# Side-chain swaps in a minibinder against a gamma-butyrobetaine hydroxylase-like domain

Target, a gamma-butyrobetaine hydroxylase-like N-terminal domain-containing protein from Alphaproteobacteria: MSSNRNKKKYPLEISYSKKNKTLTVFFSNDENYKLSAEYLRISSPSAEVQTHNPQTRLFVPGKRYVDISNIEKVGNYAIRIVFNDGHDTGIYTWEYLYELGSDFEKNWNTYTKGLEKRNLSRELG

Starting binder, 89 residues: NEEDDEGSPDTIRILPAHDLIREARRGATPEEREFLLELYEIIRRNGSERRARRFFRRARRRFDEDNEVFQLLRDVYRNYVRRLRRRRQ

Predicted structure:
Amino acid sequence: MSSNRNKKKYPLEISYSKKNKTLTVFFSNDENYKLSAEYLRISSPSAEVQTHNPQTRLFVPGKRYVDISNIEKVGNYAIRIVFNDGHDTGIYTWEYLYELGSDFEKNWNTYTKGLEKRNLSRELG
Amino acid sequence: NEEDDEGSPDTIRILPAHDLIREARRGATPEEREFLLELYEIIRRNGSERRARRFFRRARRRFDEDNEVFQLLRDVYRNYVRRLRRRRQ
Repeated sequence: MSSNRNKKKYPLEISYSKKNKTLTVFFSNDENYKLSAEYLRISSPSAEVQTHNPQTRLFVPGKRYVDISNIEKVGNYAIRIVFNDGHDTGIYTWEYLYELGSDFEKNWNTYTKGLEKRNLSRELG
Repeated sequence: NEEDDEGSPDTIRILPAHDLIREARRGATPEEREFLLELYEIIRRNGSERRARRFFRRARRRFDEDNEVFQLLRDVYRNYVRRLRRRRQ
């Protein structure tokens, strides 16, 4: 019998629409999440964005219109997303994609408040 | 039938369910392997919802609800049928 890890919030299908700039992740328990390219970009798990010190976390501005150029599967556990602004170092595990979907409101509020406190904007400068 | 999601340069699609099927086959009984391969072929050949339902009804008769292979068959089947319905809209 296989391990139970394969049943834990595993996506069956991931689909990116360039028209809507939205990644839809379909999980096994009839849950699906729509994640915008902007949200994925500002939430990138790369060390450049998610620094080792939470007090120095980057609130990346100017990403309202970012698009995804490519998505590459990484083993059987993640995807790497290539953005049209040149950022390509984020490895999004299945678990992280689920967390991004389930925690959207909290994460988005933290991000927008972080920009506001710093006089930064989602718009291009 | 409208096809703005299939093979379109405006859509990027990753199907991790194919990896799940491959991994499940490694520990599967011969009968479980046959069902896994049959579902994969139905999906690959863009089989009708009716064909998928007939397949799933057979799977339900052969396997208990707590069988891990059956649970995967059910999840993949449900996702496929929902995808067919999205394409009809």

The site centres on the target strand running from Leu12 to Ser17. The binder's own strand pairs with it through backbone hydrogen bonds, the binder's first helix lies near target Tyr10, Lys73 and Trp94, and its fourth helix reaches target Glu13, Phe26, Ser28 and Asp30. Every structure and binding effect described here is computed, not measured.

Each trial modifies the running best, initially the starting binder, and is compared with it. Swaps always refer to binder residues.

## Trial 1: Pro16Ile

Pro16Ile, in the first helix, leaves predicted binding about level and is not kept. Proline rests against target Tyr10, Pro11, Glu13, Ile14 and Trp94. Isoleucine gives up Tyr10 and Glu13 but contacts target Leu12, and its backbone, which has the amide hydrogen that proline lacks, hydrogen-bonds to that residue. The gains and losses may cancel.

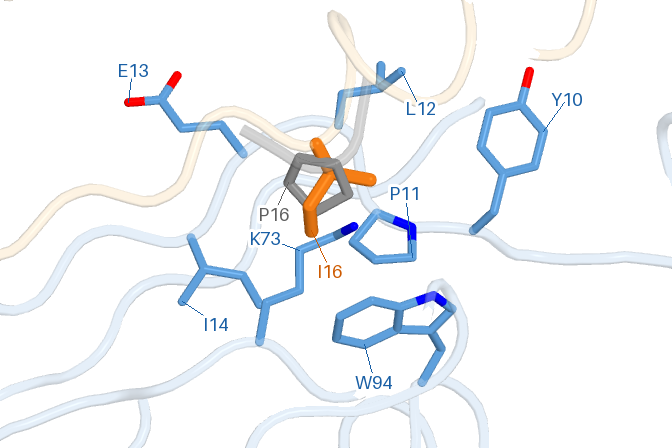
Pro16Ile near target Pro11, Leu12, Ile14 and Trp94, with the old side chain gray, the new one orange and target residues blue. Dashes in these pictures mark polar contacts in a single prediction; the text counts only contacts that most of the models share.

## Trial 2: Glu68Lys

Glu68Lys, in the fourth helix, scores alongside the running best and is set aside. Glutamate only grazes the target's N-terminal residues, and lysine makes no lasting contact, so charge here appears to matter little.

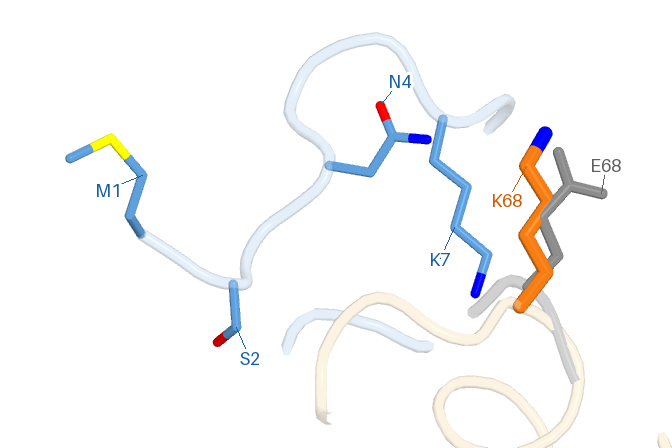
Glu68Lys with target Met1, Ser2, Asn4 and Lys7.

## Trial 3: Pro16Ile + Asn79His

Pro16Ile + Asn79His is predicted to bind better and becomes the running best. Ile16 makes the same contacts as in trial 1. In the fourth helix, Asn79 touches target Leu12 and hydrogen-bonds to target Glu13; histidine retains both interactions and adds packing against Glu13 and target Phe26.

Because Pro16Ile alone is neutral, the gain points to histidine, at least alongside Ile16. Its ring plausibly supplies more packing surface while remaining polar enough for the glutamate.

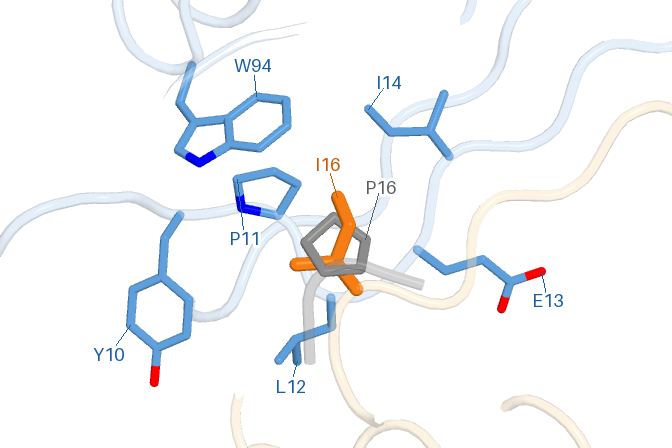
Pro16Ile with target Tyr10, Pro11, Leu12, Glu13, Ile14 and Trp94.

## Trial 4: Arg13Met + Gln71Trp

Arg13Met + Gln71Trp comes out behind in the prediction and is dropped. On the binder strand, Arg13 forms a salt bridge with target Glu13 and touches target Ser15, whereas uncharged methionine merely rests against Glu13. In the fourth helix, Gln71 has no stable contact, and tryptophan reaches target Arg5 and Asn6. The lost charge pair is a plausible cause, though this trial cannot separate the swaps.

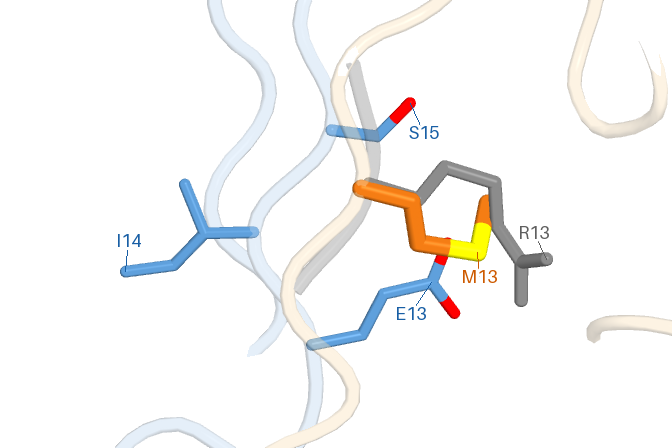
Arg13Met with target Glu13, Ile14 and Ser15.

## Trial 5: Ile14Met + His79Asn

Ile14Met + His79Asn is expected to reduce affinity sharply and is not adopted. Methionine preserves the strand's backbone bond to target Ile14 and extends its contacts from target Ile71 to Glu72, Lys73 and Ile79. Restoring the binder's Asn79 gives up the packing on target Glu13 and Phe26. That reversal probably contributes, and so may the loss of a strand-favoring branched side chain at position 14.

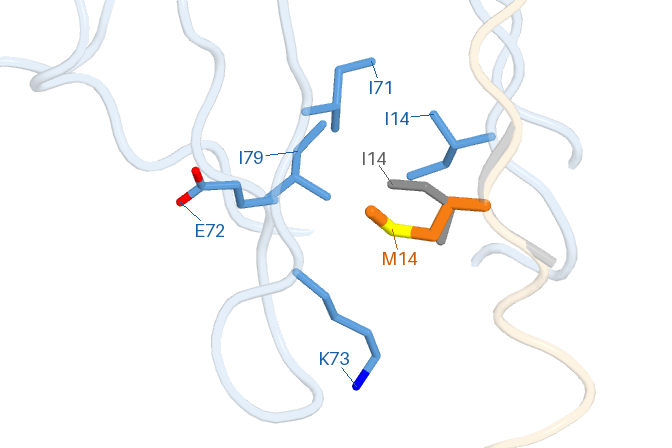
Ile14Met with target Ile14, Ile71, Glu72, Lys73 and Ile79.

## Trial 6: Leu72Arg + Arg83Leu

Leu72Arg + Arg83Leu scores far below the running best and is discarded. Beforehand, these fourth-helix residues only brush the target, Leu72 at Tyr10 and Arg83 at Glu13. The variant has no reliably modelled binding position, so its contacts cannot be read, and neither swap can be singled out.

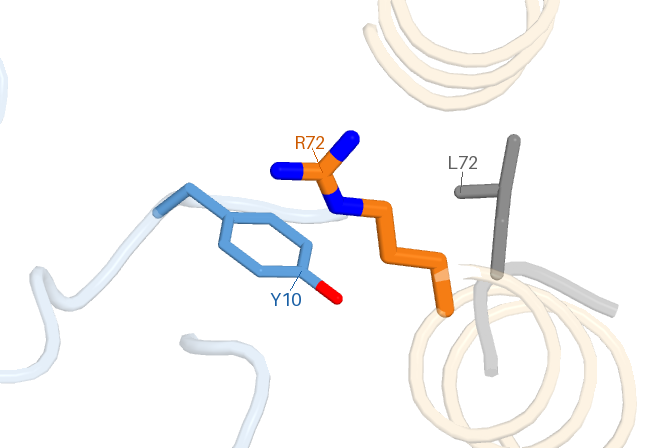
Leu72Arg with target Tyr10.

## Trial 7: Asp75Ala

With Asp75Ala, in the fourth helix, predicted affinity is essentially unchanged, and the running best stands. Aspartate hydrogen-bonds to target Tyr10 and lies against target Ser28. Alanine keeps only the Ser28 contact, suggesting that the hydrogen bond is dispensable.

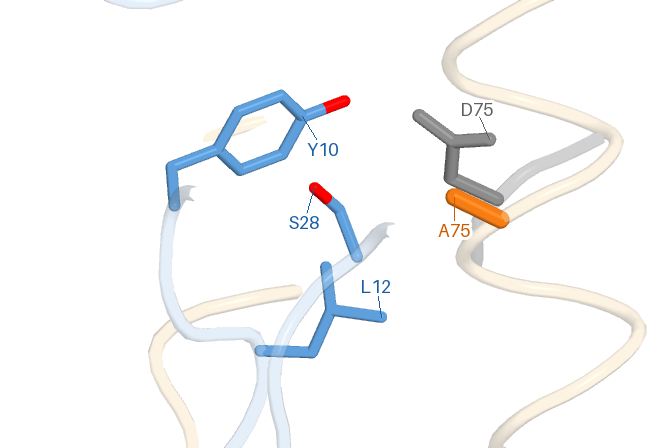
Asp75Ala with target Tyr10, Leu12 and Ser28.

## Trial 8: Glu23Asn

Glu23Asn, in the first helix, comes out even in the prediction and is not retained. Both side chains just skim target Asn76, consistent with a peripheral position that has little use for the charge.

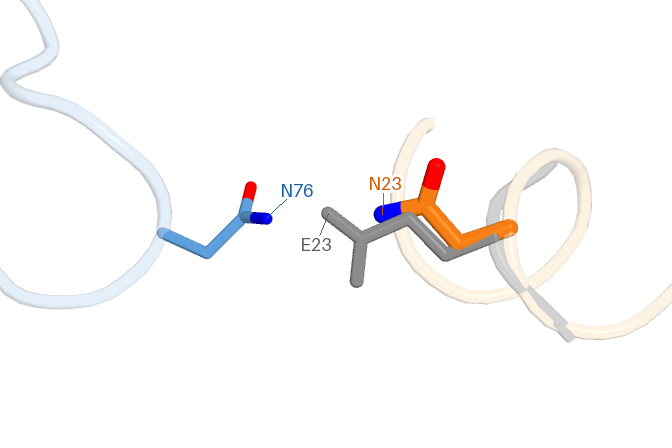
Glu23Asn with target Asn76.

## Trial 9: Tyr40Phe + Asp75Arg

Tyr40Phe + Asp75Arg is predicted to bind worse and is dropped. Position 40, in the second helix, has no persistent target contact with either ring. Arg75 hydrogen-bonds to target Tyr10, as aspartate does, but loses the contact with target Ser28. The long, positive side chain may fit poorly, although an effect of Phe40 on the binder's fold cannot be excluded.

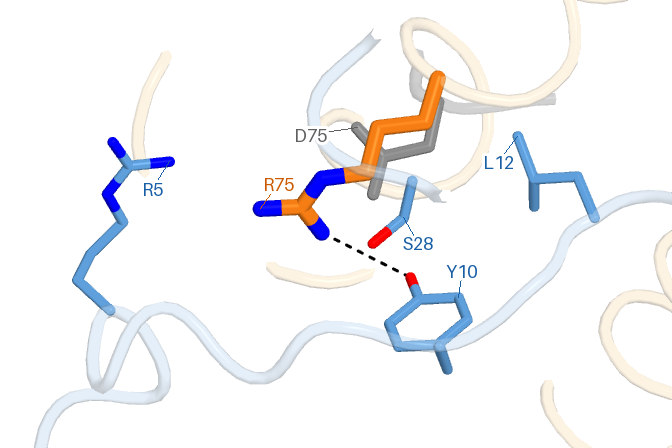
Asp75Arg with target Arg5, Tyr10, Leu12 and Ser28.

## Trial 10: His79Ile

His79Ile falls far behind in the prediction and is discarded. Histidine lies against target Leu12, Glu13 and Phe26, while the isoleucine variant cannot be placed on the target with confidence. Both histidine and asparagine hydrogen-bond to Glu13, which isoleucine's side chain cannot do, so this position probably needs a polar group as well as packing surface.

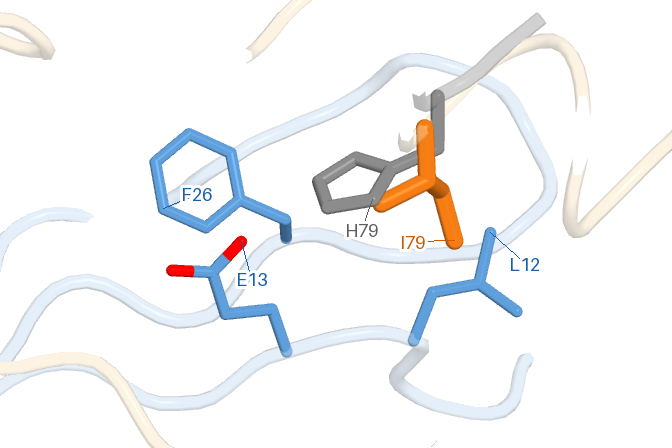
His79Ile, laid onto the earlier design's pose, with target Leu12, Glu13 and Phe26.

## Trial 11: Arg13Met

Arg13Met on its own is expected to reduce affinity, and arginine stays. As in trial 4, contact with target Ser15 and the salt bridge to target Glu13 give way to simple packing on Glu13. Binder Arg86 picks up a salt bridge to that glutamate, apparently without making up the loss. This isolated swap supports a preference for positive charge at position 13.

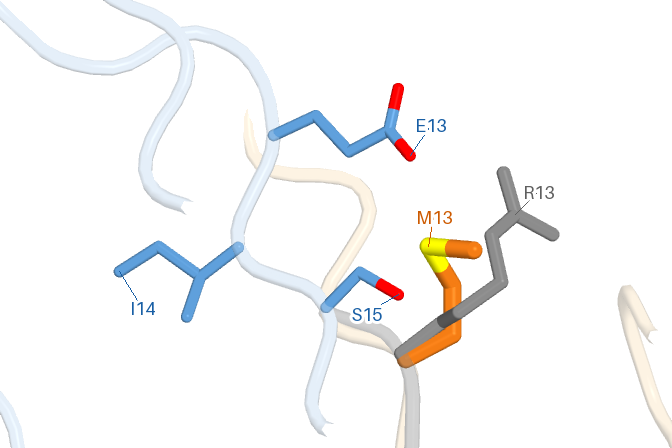
Arg13Met with target Glu13, Ile14 and Ser15.

## Trial 12: Arg83Ile

Arg83Ile is predicted to bind much worse and is not kept. Both side chains make only glancing contact with target Glu13, which does not explain so large a drop. Nearby, binder Arg82 loses its packing on target Asp30, and binder Arg86 leaves target Phe26 while gaining a salt bridge to Glu13. A branched, nonpolar residue may unsettle this end of the helix or remove useful long-range attraction; Leu83 in trial 6 would share the second drawback.

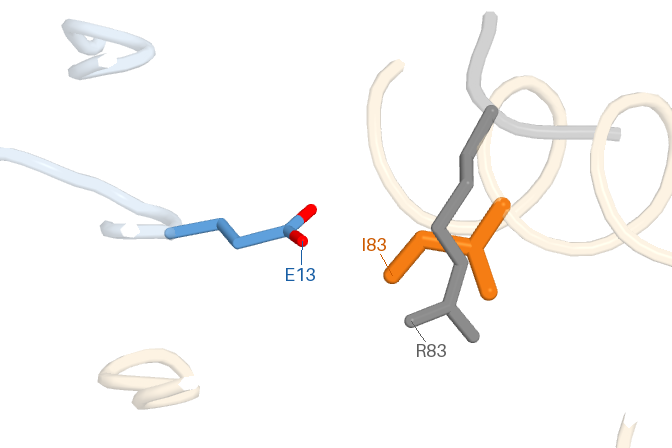
Arg83Ile with target Glu13.

## Trial 13: Asp75Tyr

Asp75Tyr scores far below the running best and is set aside. Aspartate fits against target Tyr10 and Ser28, but with tyrosine the model finds no dependable arrangement of the complex. Since alanine is tolerated and the arginine variant falls behind, limited space is a reasonable inference.

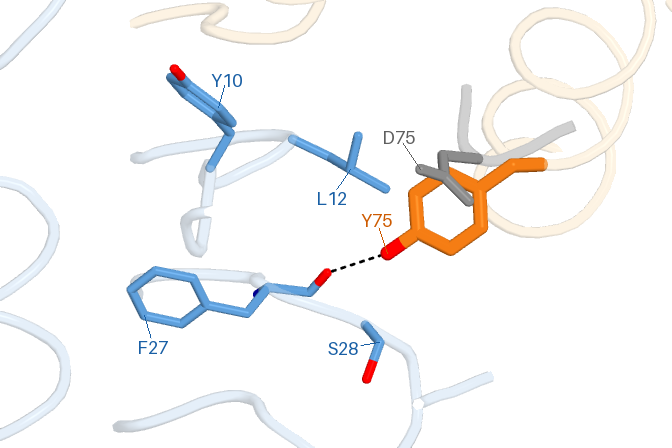
Asp75Tyr with target Tyr10, Leu12, Phe27 and Ser28.

## Trial 14: Ile12Tyr + Arg13Asp

Ile12Tyr + Arg13Asp, both on the binder strand, comes out behind in the prediction and is not adopted. Tyrosine keeps the backbone bond to target Tyr16 and the contact with target Ile71, adding a hydrogen bond to the Ile71 backbone, but loses isoleucine's packing on target Tyr16 and Lys18. Asp13 hydrogen-bonds to target Ser15, yet puts a negative charge beside target Glu13 where arginine forms a salt bridge. Repulsion would agree with the Arg13Met result, though either swap could contribute.

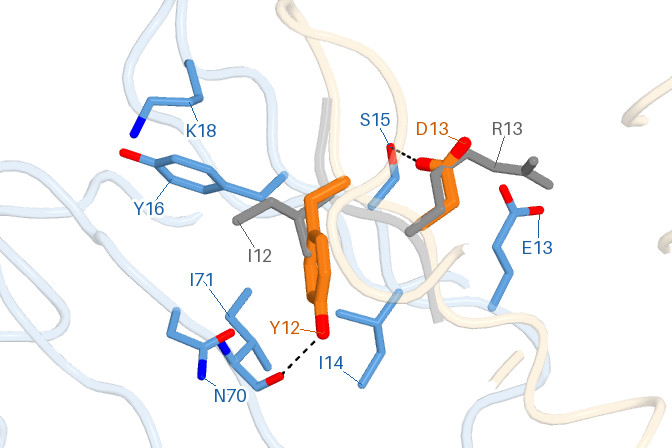
Ile12Tyr + Arg13Asp with target Glu13, Ser15, Tyr16, Lys18 and Ile71.

## Trial 15: Asp19Glu

Asp19Glu, in the first helix, is predicted to bind worse, so aspartate remains. Asp19 sits against target Lys73 and forms a salt bridge with it, whereas glutamate hardly reaches it. The charge is the same, so the extra methylene probably misplaces the carboxylate.

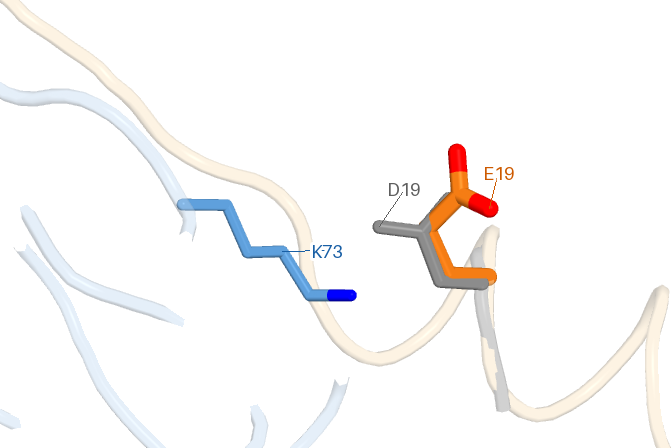
Asp19Glu with target Lys73.

## Trial 16: Asp19His + Arg82Ile

Asp19His + Arg82Ile is expected to reduce affinity and is dropped. Histidine still touches target Lys73 but lacks aspartate's salt bridge. In the fourth helix, isoleucine loses both the packing and the salt bridge that Arg82 makes with target Asp30. Either lost charge pair could account for the result.

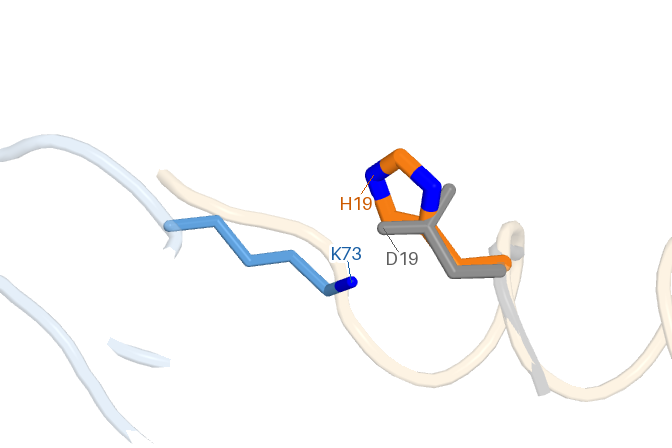
Asp19His with target Lys73.

## Trial 17: His18Leu

His18Leu, in the first helix, is expected to enhance affinity and becomes the running best. Neither residue makes lasting contact with the target, so direct contacts do not explain the gain. Elsewhere, binder Arg74 gains a hydrogen bond to target Asn6, and binder Arg13 loses contact with target Ser15. Leucine favors helices and may steady the binder's own fold.

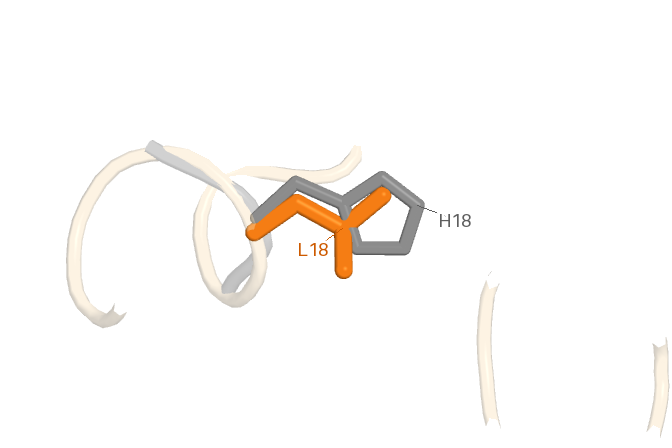
His18Leu, with no target residue close enough to be drawn.

## Trial 18: Gly7Asp

Gly7Asp, in the binder's N-terminal loop, scores level with the running best and is not retained. Neither residue engages the target. The bond from binder Arg74 to target Asn6 disappears without evident cost, making it an unlikely explanation for trial 17.

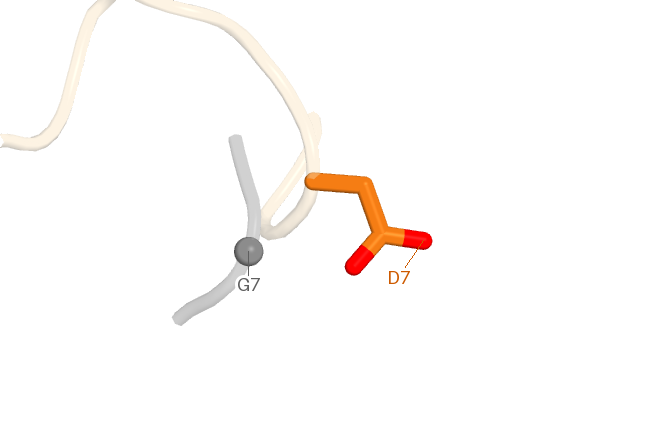
Gly7Asp, with no target residue near enough to be shown.

## Trial 19: Val81Ile

Val81Ile, in the fourth helix, makes no appreciable difference to predicted binding and is not kept. Neither of these similar side chains holds a contact with the target, and the bond from binder Arg74 to target Asn6 is again lost without apparent penalty.

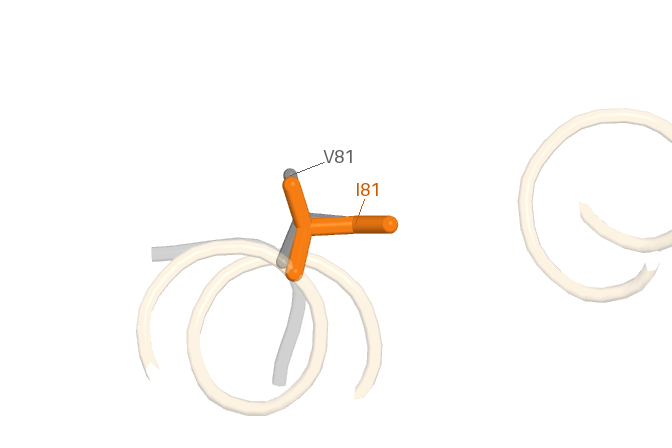
Val81Ile, with no target residue within drawing range.

## The final design

The overall best, from trial 17, carries Pro16Ile + His18Leu + Asn79His. It is predicted to bind far better than the starting binder, and its interface is modelled with confidence.

Final sequence: NEEDDEGSPDTIRILIALDLIREARRGATPEEREFLLELYEIIRRNGSERRARRFFRRARRRFDEDNEVFQLLRDVYRHYVRRLRRRRQ

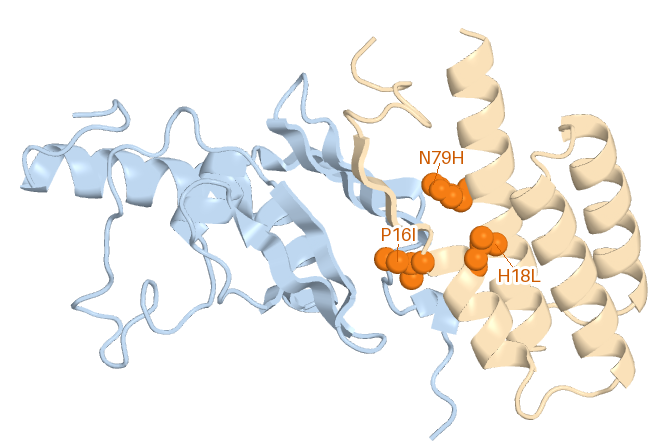
The whole final complex, with the target pale blue, the binder pale orange and side chains that differ from the start shown as orange spheres.

## What the predictions favor

The modelled interface rests on backbone pairing of binder residues 10, 12, 14, 16 and 17 with target Leu12 to Lys18. Binder Ile12 and Ile14 pack against target Ile71, and larger replacements appear only in paired swaps that score lower. Proline and isoleucine both suit position 16, beside target Trp94.

Around target Glu13, the predictions favor positive or hydrogen-bonding side chains: arginine at binder position 13, arginine at 83 despite its slight contact, and histidine at 79, whose ring also packs on target Leu12 and Phe26. Nonpolar replacements at all three are best avoided. Opposite target Lys73, position 19 favors the short acidic side chain of aspartate. Position 75 accepts aspartate or alanine but appears to have little room for bulk. Away from the interface, leucine is preferred to histidine at 18, while the swaps tried at 7, 23, 68 and 81 leave predicted binding about the same.